The target is an HTH merR-type domain-containing protein from Pseudomonadota.

Target sequence: MSKTYSISELANEFDLTTRSIRFYEDQELLHPTRRGQTRVYSSKDRVRLKLTIRGKRLGFSLAEIRELFELWDETRSGSKSSCI

Starting binder sequence: SEEAERRRVRRLIDRVNYFIALVQEGIAQGYNLEPLLRIVRVLKRHAKRFKKHVKNPELRAKVDELLRQLDRLERTLKRKLREQEREEAAQ

The two are predicted to dock like this:
Amino acid sequence: MSKTYSISELANEFDLTTRSIRFYEDQELLHPTRRGQTRVYSSKDRVRLKLTIRGKRLGFSLAEIRELFELWDETRSGSKSSCI
Amino acid sequence: SEEAERRRVRRLIDRVNYFIALVQEGIAQGYNLEPLLRIVRVLKRHAKRFKKHVKNPELRAKVDELLRQLDRLERTLKRKLREQEREEAAQ
């Protein structure tokens, strides 16, 4: 269940540039870890990227999407991880 | 066009229903209620903003139904938060 993704895999899956994915990381929508110099994206990051793309299509701003992700994380505060 | 508008409304309803189900599950699982209420409020603001750009009356009515669902969920969360606060004050 701990599948991870490279930036290239995500870019290919969602038809995005790697620059776009790094931009979403800069906006705190994605939180990859590092393995050496390489970004490693989790299944949670993949779900959040998908939700970001879909939310933008529906007119949510990136700030609103970030707020929703932050609020969802707050529902589970106490260090439990979630797939969203 | 009307077909494009209908597709946009369907996507909105599907996406918001997905979040409603997540919030309802969060209530059942005992998640922190305050951020759940704030999520509902973000969804309401967006749906209200979206509705302003919907011209077809039938489609606007569908968004209104969604807004009523969100209102009911918000009232449920407010009630549960008041109950939680009373319990905490009694300790």

Every structure described here was modeled, and every binding outcome is a prediction drawn from those models rather than a measurement.

The first variant carried p.Pro35Leu and underperformed in silico by a wide margin against the reference, the best design so far, which was then the starting binder. In the binder's second helix, Pro35 had rested against target Leu71, Glu74 and Thr75. The leucine variant could not be placed reliably on the target, perhaps because this spot suited proline's compact ring better than a longer side chain.

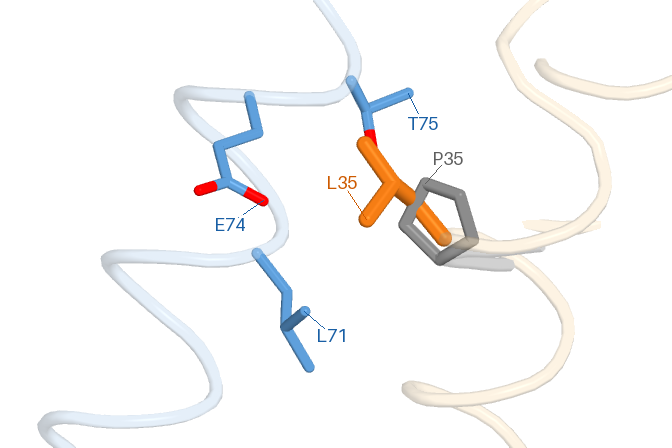
The p.Pro35Leu site with target Leu71, Glu74 and Thr75, showing the old side chain in gray, the new one in orange and target residues in blue. In every panel, a dashed line is a polar contact in that particular model; the text goes by what most predictions agree on, which may be fewer bonds.

The mutation p.Tyr31Trp also underperformed badly in silico. From a binder loop, Tyr31 had lain against target Trp72, Thr75 and Arg76 and hydrogen-bonded to that arginine. Tryptophan left the binding arrangement uncertain, and its larger ring system may have been hard to accommodate.

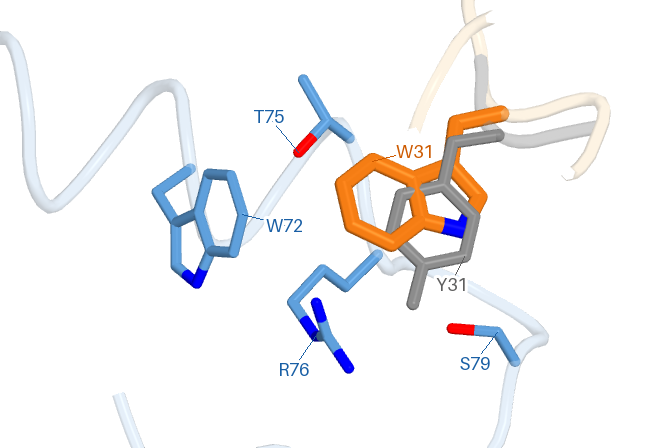
Binder p.Tyr31Trp with target Trp72, Thr75, Arg76 and Ser79.

With p.Leu12Phe, in the first helix, the binder underperformed in silico. Leucine had only grazed target Leu58, whereas phenylalanine settled against it. Elsewhere, binder His46 traded its hydrogen bond to the target Leu58 backbone for one to Glu64, and binder Asn32 lost its bond to target Ser77. The added bulk may have shifted the surrounding interface.

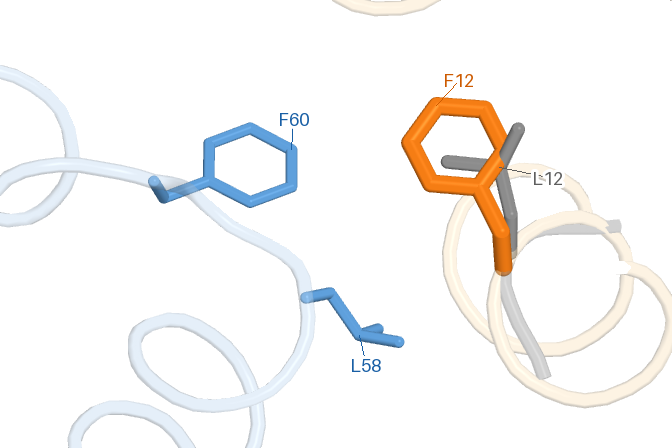
Binder p.Leu12Phe with target Leu58 and Phe60.

Next, p.Leu22Pro underperformed the reference in silico. Binder Leu22, in the first helix, had touched target Trp72 and Ile84, but proline reached only Trp72. Binder Tyr31 lost Trp72, and Arg11 came near the like-charged target Arg57. Binder Tyr18 and Phe19 gained contacts with target Leu51 and Leu68, respectively, apparently too little to offset these changes and proline's tendency to disrupt helices.

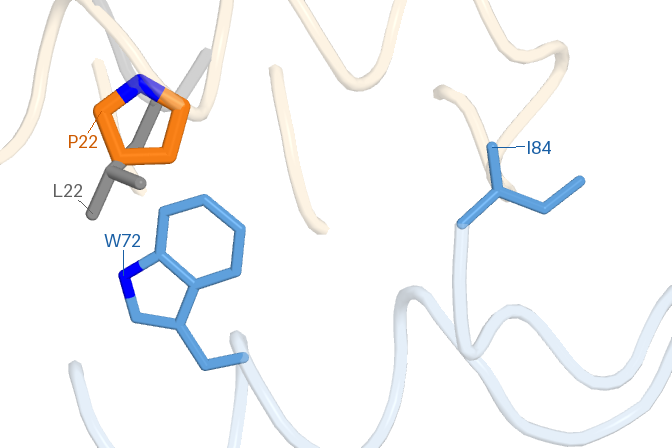
Binder p.Leu22Pro with target Trp72 and Ile84.

At the same position, p.Leu22Ile underperformed severely in silico. No dependable complex emerged to compare with leucine's contacts on target Trp72 and Ile84. Isoleucine is similarly hydrophobic but branches nearer the backbone, so shape probably mattered, although the contacts did not explain why it fared worse than proline.

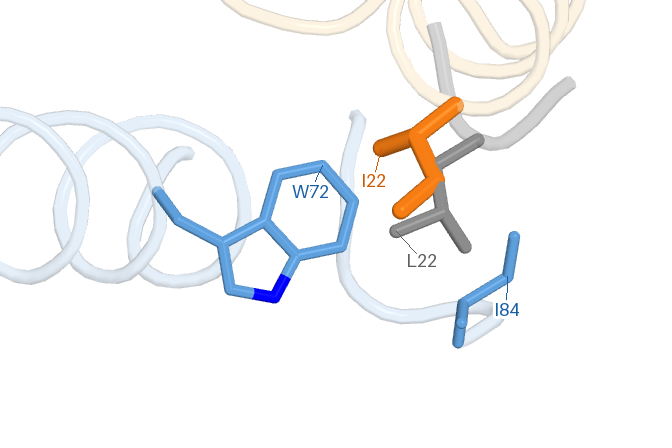
Binder p.Leu22Ile with target Trp72 and Ile84.

The variant with p.Ile39Leu heavily underperformed in silico. On the binder's second helix, Ile39 had met a hydrophobic patch formed by target Leu68, Leu71 and Trp72. Leucine should suit such a patch chemically, yet the model found no convincing placement, leaving the cause unclear.

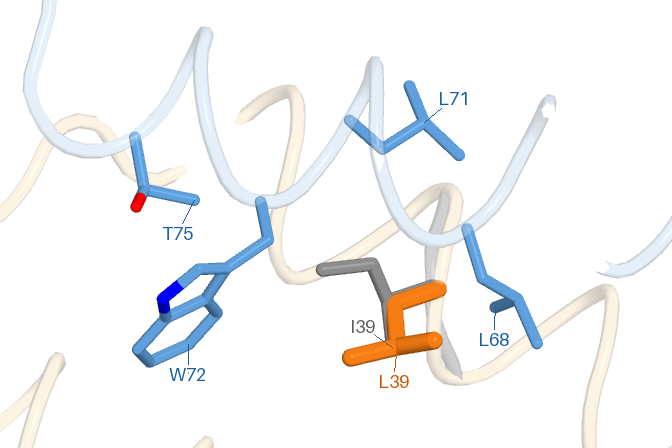
Binder p.Ile39Leu, laid onto the earlier design's pose, with target Leu68, Leu71, Trp72 and Thr75.

One residue earlier, p.Arg38Ser underperformed in silico. Both arginine and serine touched target Leu71, so the contacts offered no clear explanation. Arginine's long aliphatic stem may have covered the leucine better, and serine is also less favorable in a helix.

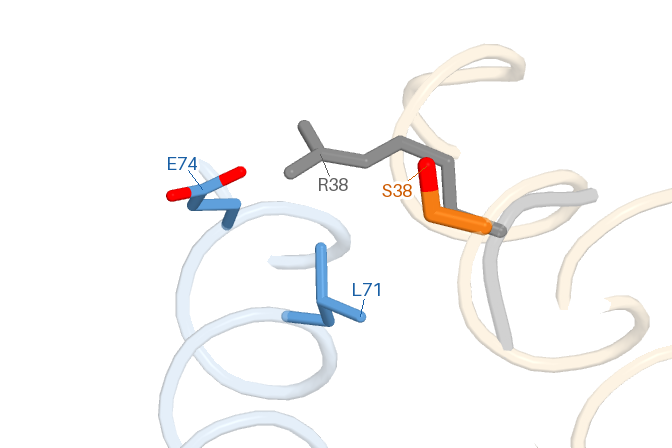
Binder p.Arg38Ser with target Leu71 and Glu74.

Back in the loop, p.Tyr31His underperformed in silico. Histidine kept the contacts with target Thr75 and Arg76, including the hydrogen bond to the latter, but no longer reached Trp72. Binder Asn32 also lost its bond to target Ser77. The smaller, more polar ring may have fitted this version of the interface less well.

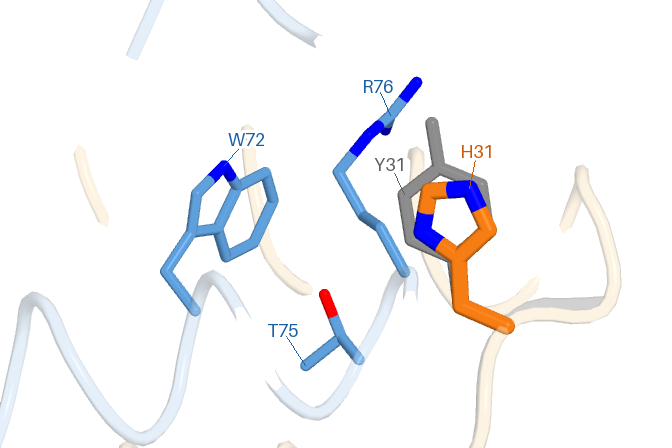
Binder p.Tyr31His with target Trp72, Thr75 and Arg76.

The mutation p.Arg8His outperformed the starting binder in silico, and this variant became the reference. Early in the first helix, arginine had merely brushed target Leu58, while histidine sat against it. A compact, mostly neutral ring plausibly suited that leucine better, especially beside the positively charged target Arg57.

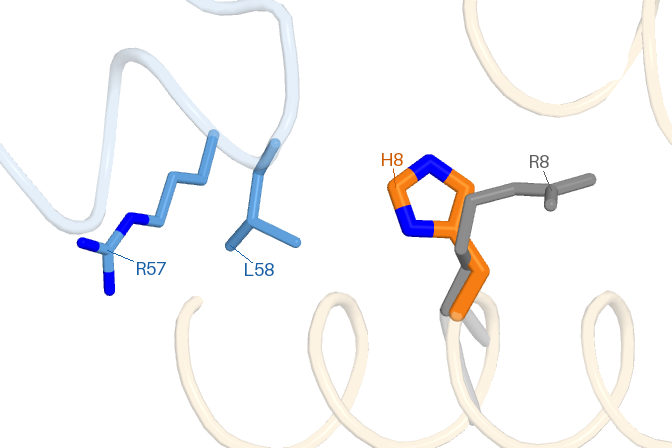
Binder p.Arg8His with target Arg57 and Leu58.

Added to that design, p.Val42Ile outperformed it in silico and was carried forward. Valine and isoleucine both leaned on target Glu67 and Leu68 from the binder's second helix. With the partners unchanged, the likely benefit was that isoleucine's extra carbon filled the space more snugly.

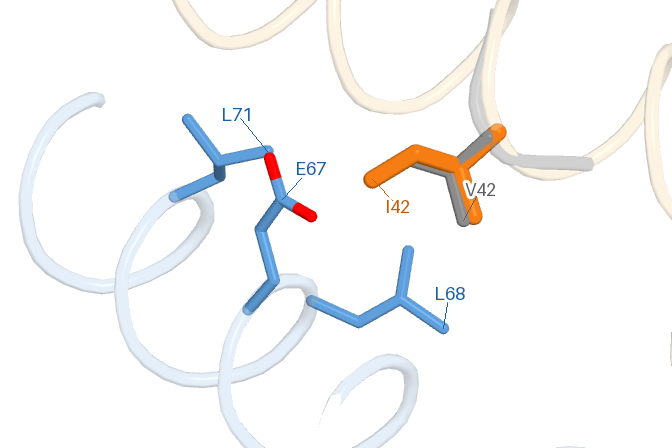
Binder p.Val42Ile with target Glu67, Leu68 and Leu71.

Then p.Arg15Tyr outperformed the reference in silico by a large margin and joined the retained mutations. In the first helix, Arg15 had touched target Leu51 and Leu58 while sitting close to the like-charged Arg54. Tyrosine nestled among target Leu51, Arg54, Gly55, Leu58 and Phe60 and hydrogen-bonded to the Leu51 backbone. Binder Phe19 also gained contact with target Leu68. The swap probably relieved charge repulsion while filling a largely hydrophobic site with a ring whose hydroxyl found a partner.

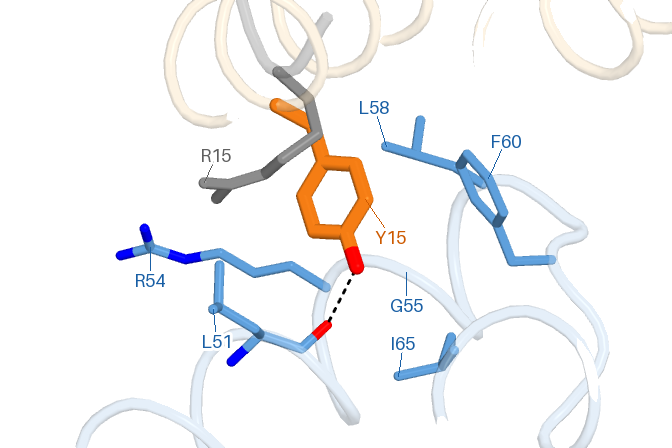
Binder p.Arg15Tyr with target Leu51, Arg54, Gly55, Leu58, Phe60 and Ile65.

Against this reference, p.Tyr31Gly performed about the same in silico and was not kept. The loop position gave up its contacts with target Trp72, Thr75 and Arg76, and binder Asn32 lost its contact and backbone hydrogen bond with target Thr75. Since tryptophan and histidine had both been costly here, the improved interface may have come to depend less on this loop, though glycine was never tried on the starting binder.

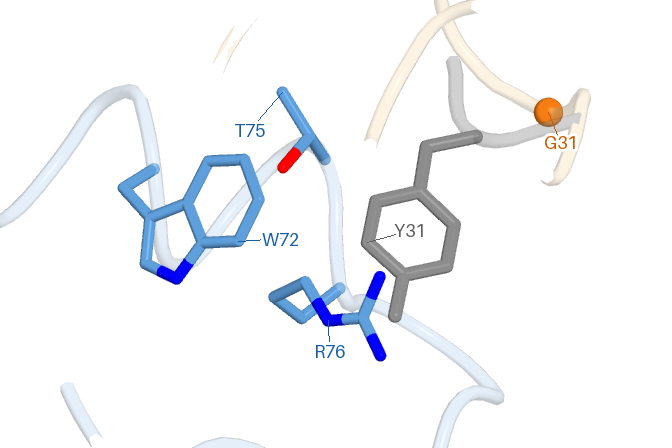
Binder p.Tyr31Gly with target Trp72, Thr75 and Arg76.

The p.His46Phe variant roughly matched the reference in silico, so histidine stayed. From the second helix, His46 had hydrogen-bonded to the target Leu58 backbone and touched Gly59 and Phe60. Phenylalanine could not form that bond but lay against all of these residues, suggesting that nonpolar contact made up the difference.

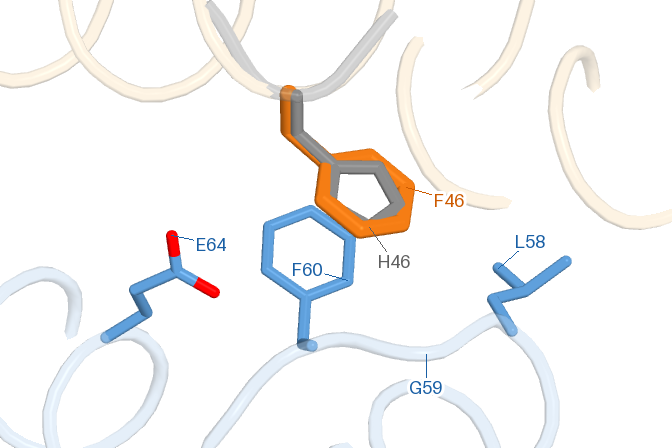
Binder p.His46Phe with target Leu58, Gly59, Phe60 and Glu64.

Little changed in silico with p.Arg11Ala, which was set aside. Arginine and alanine alike only skimmed target Leu58, consistent with this first-helix position lying at the edge of the interface.

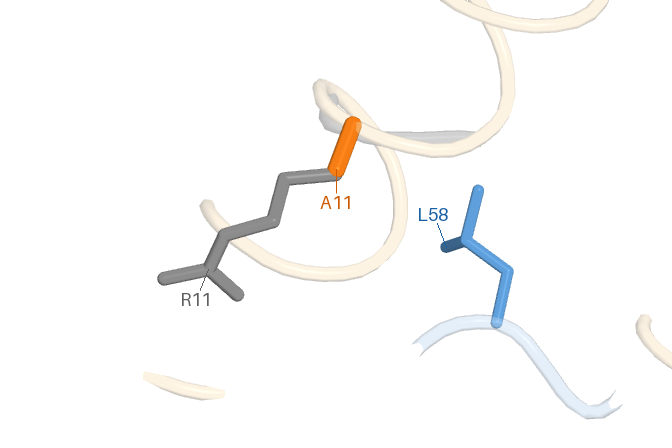
Binder p.Arg11Ala with target Leu58.

Next door, p.Leu12Asp came out about level in silico and left the reference in place. Aspartate, like leucine, made only glancing contact with target Leu58, which may be why its charge was tolerated. Binder His46 lost its hydrogen bond to the target Leu58 backbone, while binder Arg49 gained one to the target Gly59 backbone.

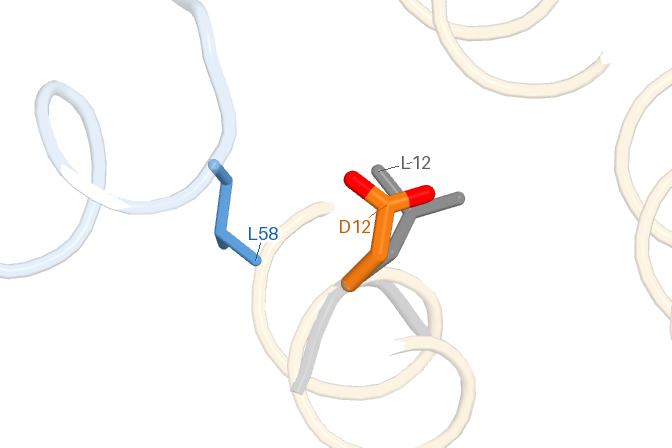
Binder p.Leu12Asp with target Leu58.

Tried again on the current reference, p.Ile39Leu performed comparably in silico and was not adopted. Leucine kept isoleucine's contacts with target Leu68, Leu71 and Trp72, and binder Asn32 gained a backbone hydrogen bond to target Thr75. The same mutation had been very costly in the starting binder, so the retained changes may have made the complex more forgiving.

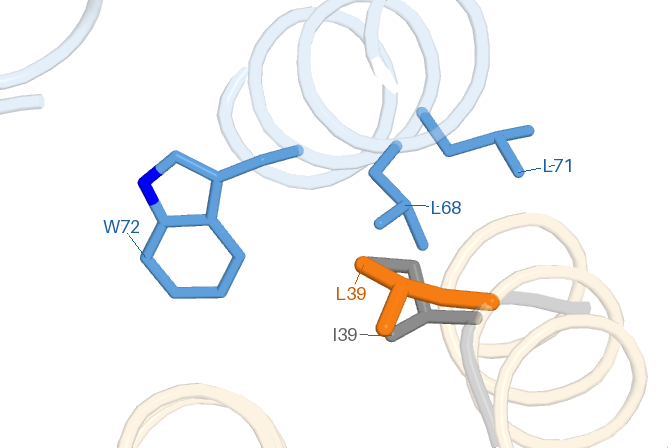
Binder p.Ile39Leu with target Leu68, Leu71 and Trp72.

The mutation p.Arg11Leu was likewise on a par in silico and was not retained. Where arginine had scarcely reached target Leu58, leucine pressed against Arg54, Arg57 and Leu58. Binder His8, however, left target Leu58 and hydrogen-bonded to the Arg57 backbone. The new contacts may simply have replaced an existing one.

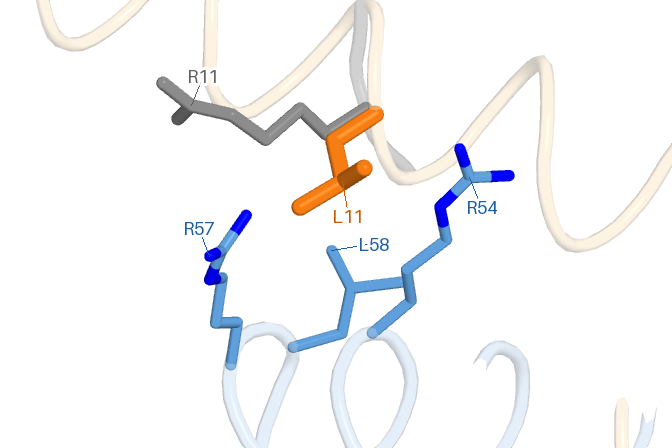
Binder p.Arg11Leu with target Arg54, Arg57 and Leu58.

The best design overall combined p.Arg8His, p.Val42Ile and p.Arg15Tyr. It far outperformed the starting binder in silico, with a confidently predicted interface.

Final binder sequence: SEEAERRHVRRLIDYVNYFIALVQEGIAQGYNLEPLLRIVRILKRHAKRFKKHVKNPELRAKVDELLRQLDRLERTLKRKLREQEREEAAQ

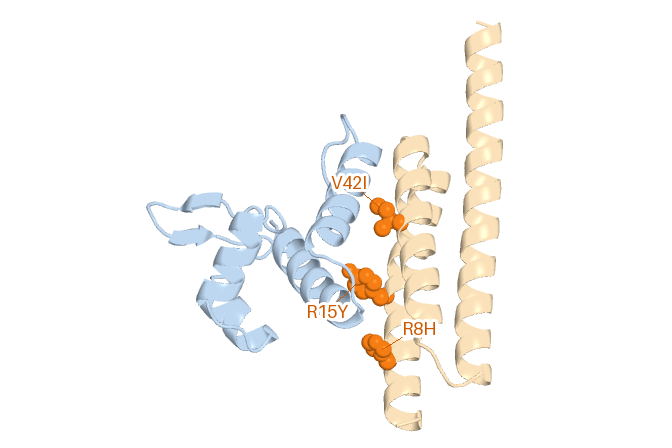
The whole final complex, with the target in pale blue, the binder in pale orange and the side chains that differ from the start as orange spheres.

For this target, the predictions favored a binder whose first two helices covered the hydrophobic surface with well-fitted side chains. The largest gain came from tyrosine at binder position 15, with its ring among target Leu51, Leu58 and Phe60 and its hydroxyl available to the backbone. Histidine was preferred at position 8, beside target Leu58, and isoleucine at 42, against target Leu68. Binder Tyr18, Phe19, Leu22, Pro35, Leu36, Ile39 and Leu43 completed the nonpolar face. Around it, binder Arg38 and Arg49 formed salt bridges with target Glu67 and Glu64, respectively, and binder Asn32 hydrogen-bonded to the target backbone at Glu74 and Thr75.

The predictions disfavored arginine at binder positions 8 and 15, near the target's own arginines. On the starting binder, they also argued against replacing Leu22 or Pro35, shortening Arg38, or placing phenylalanine at 12 or tryptophan or histidine at 31. The improved design tolerated glycine at 31, leucine at 39, phenylalanine at 46 and changes at the peripheral positions 11 and 12, but none brought a clear predicted gain.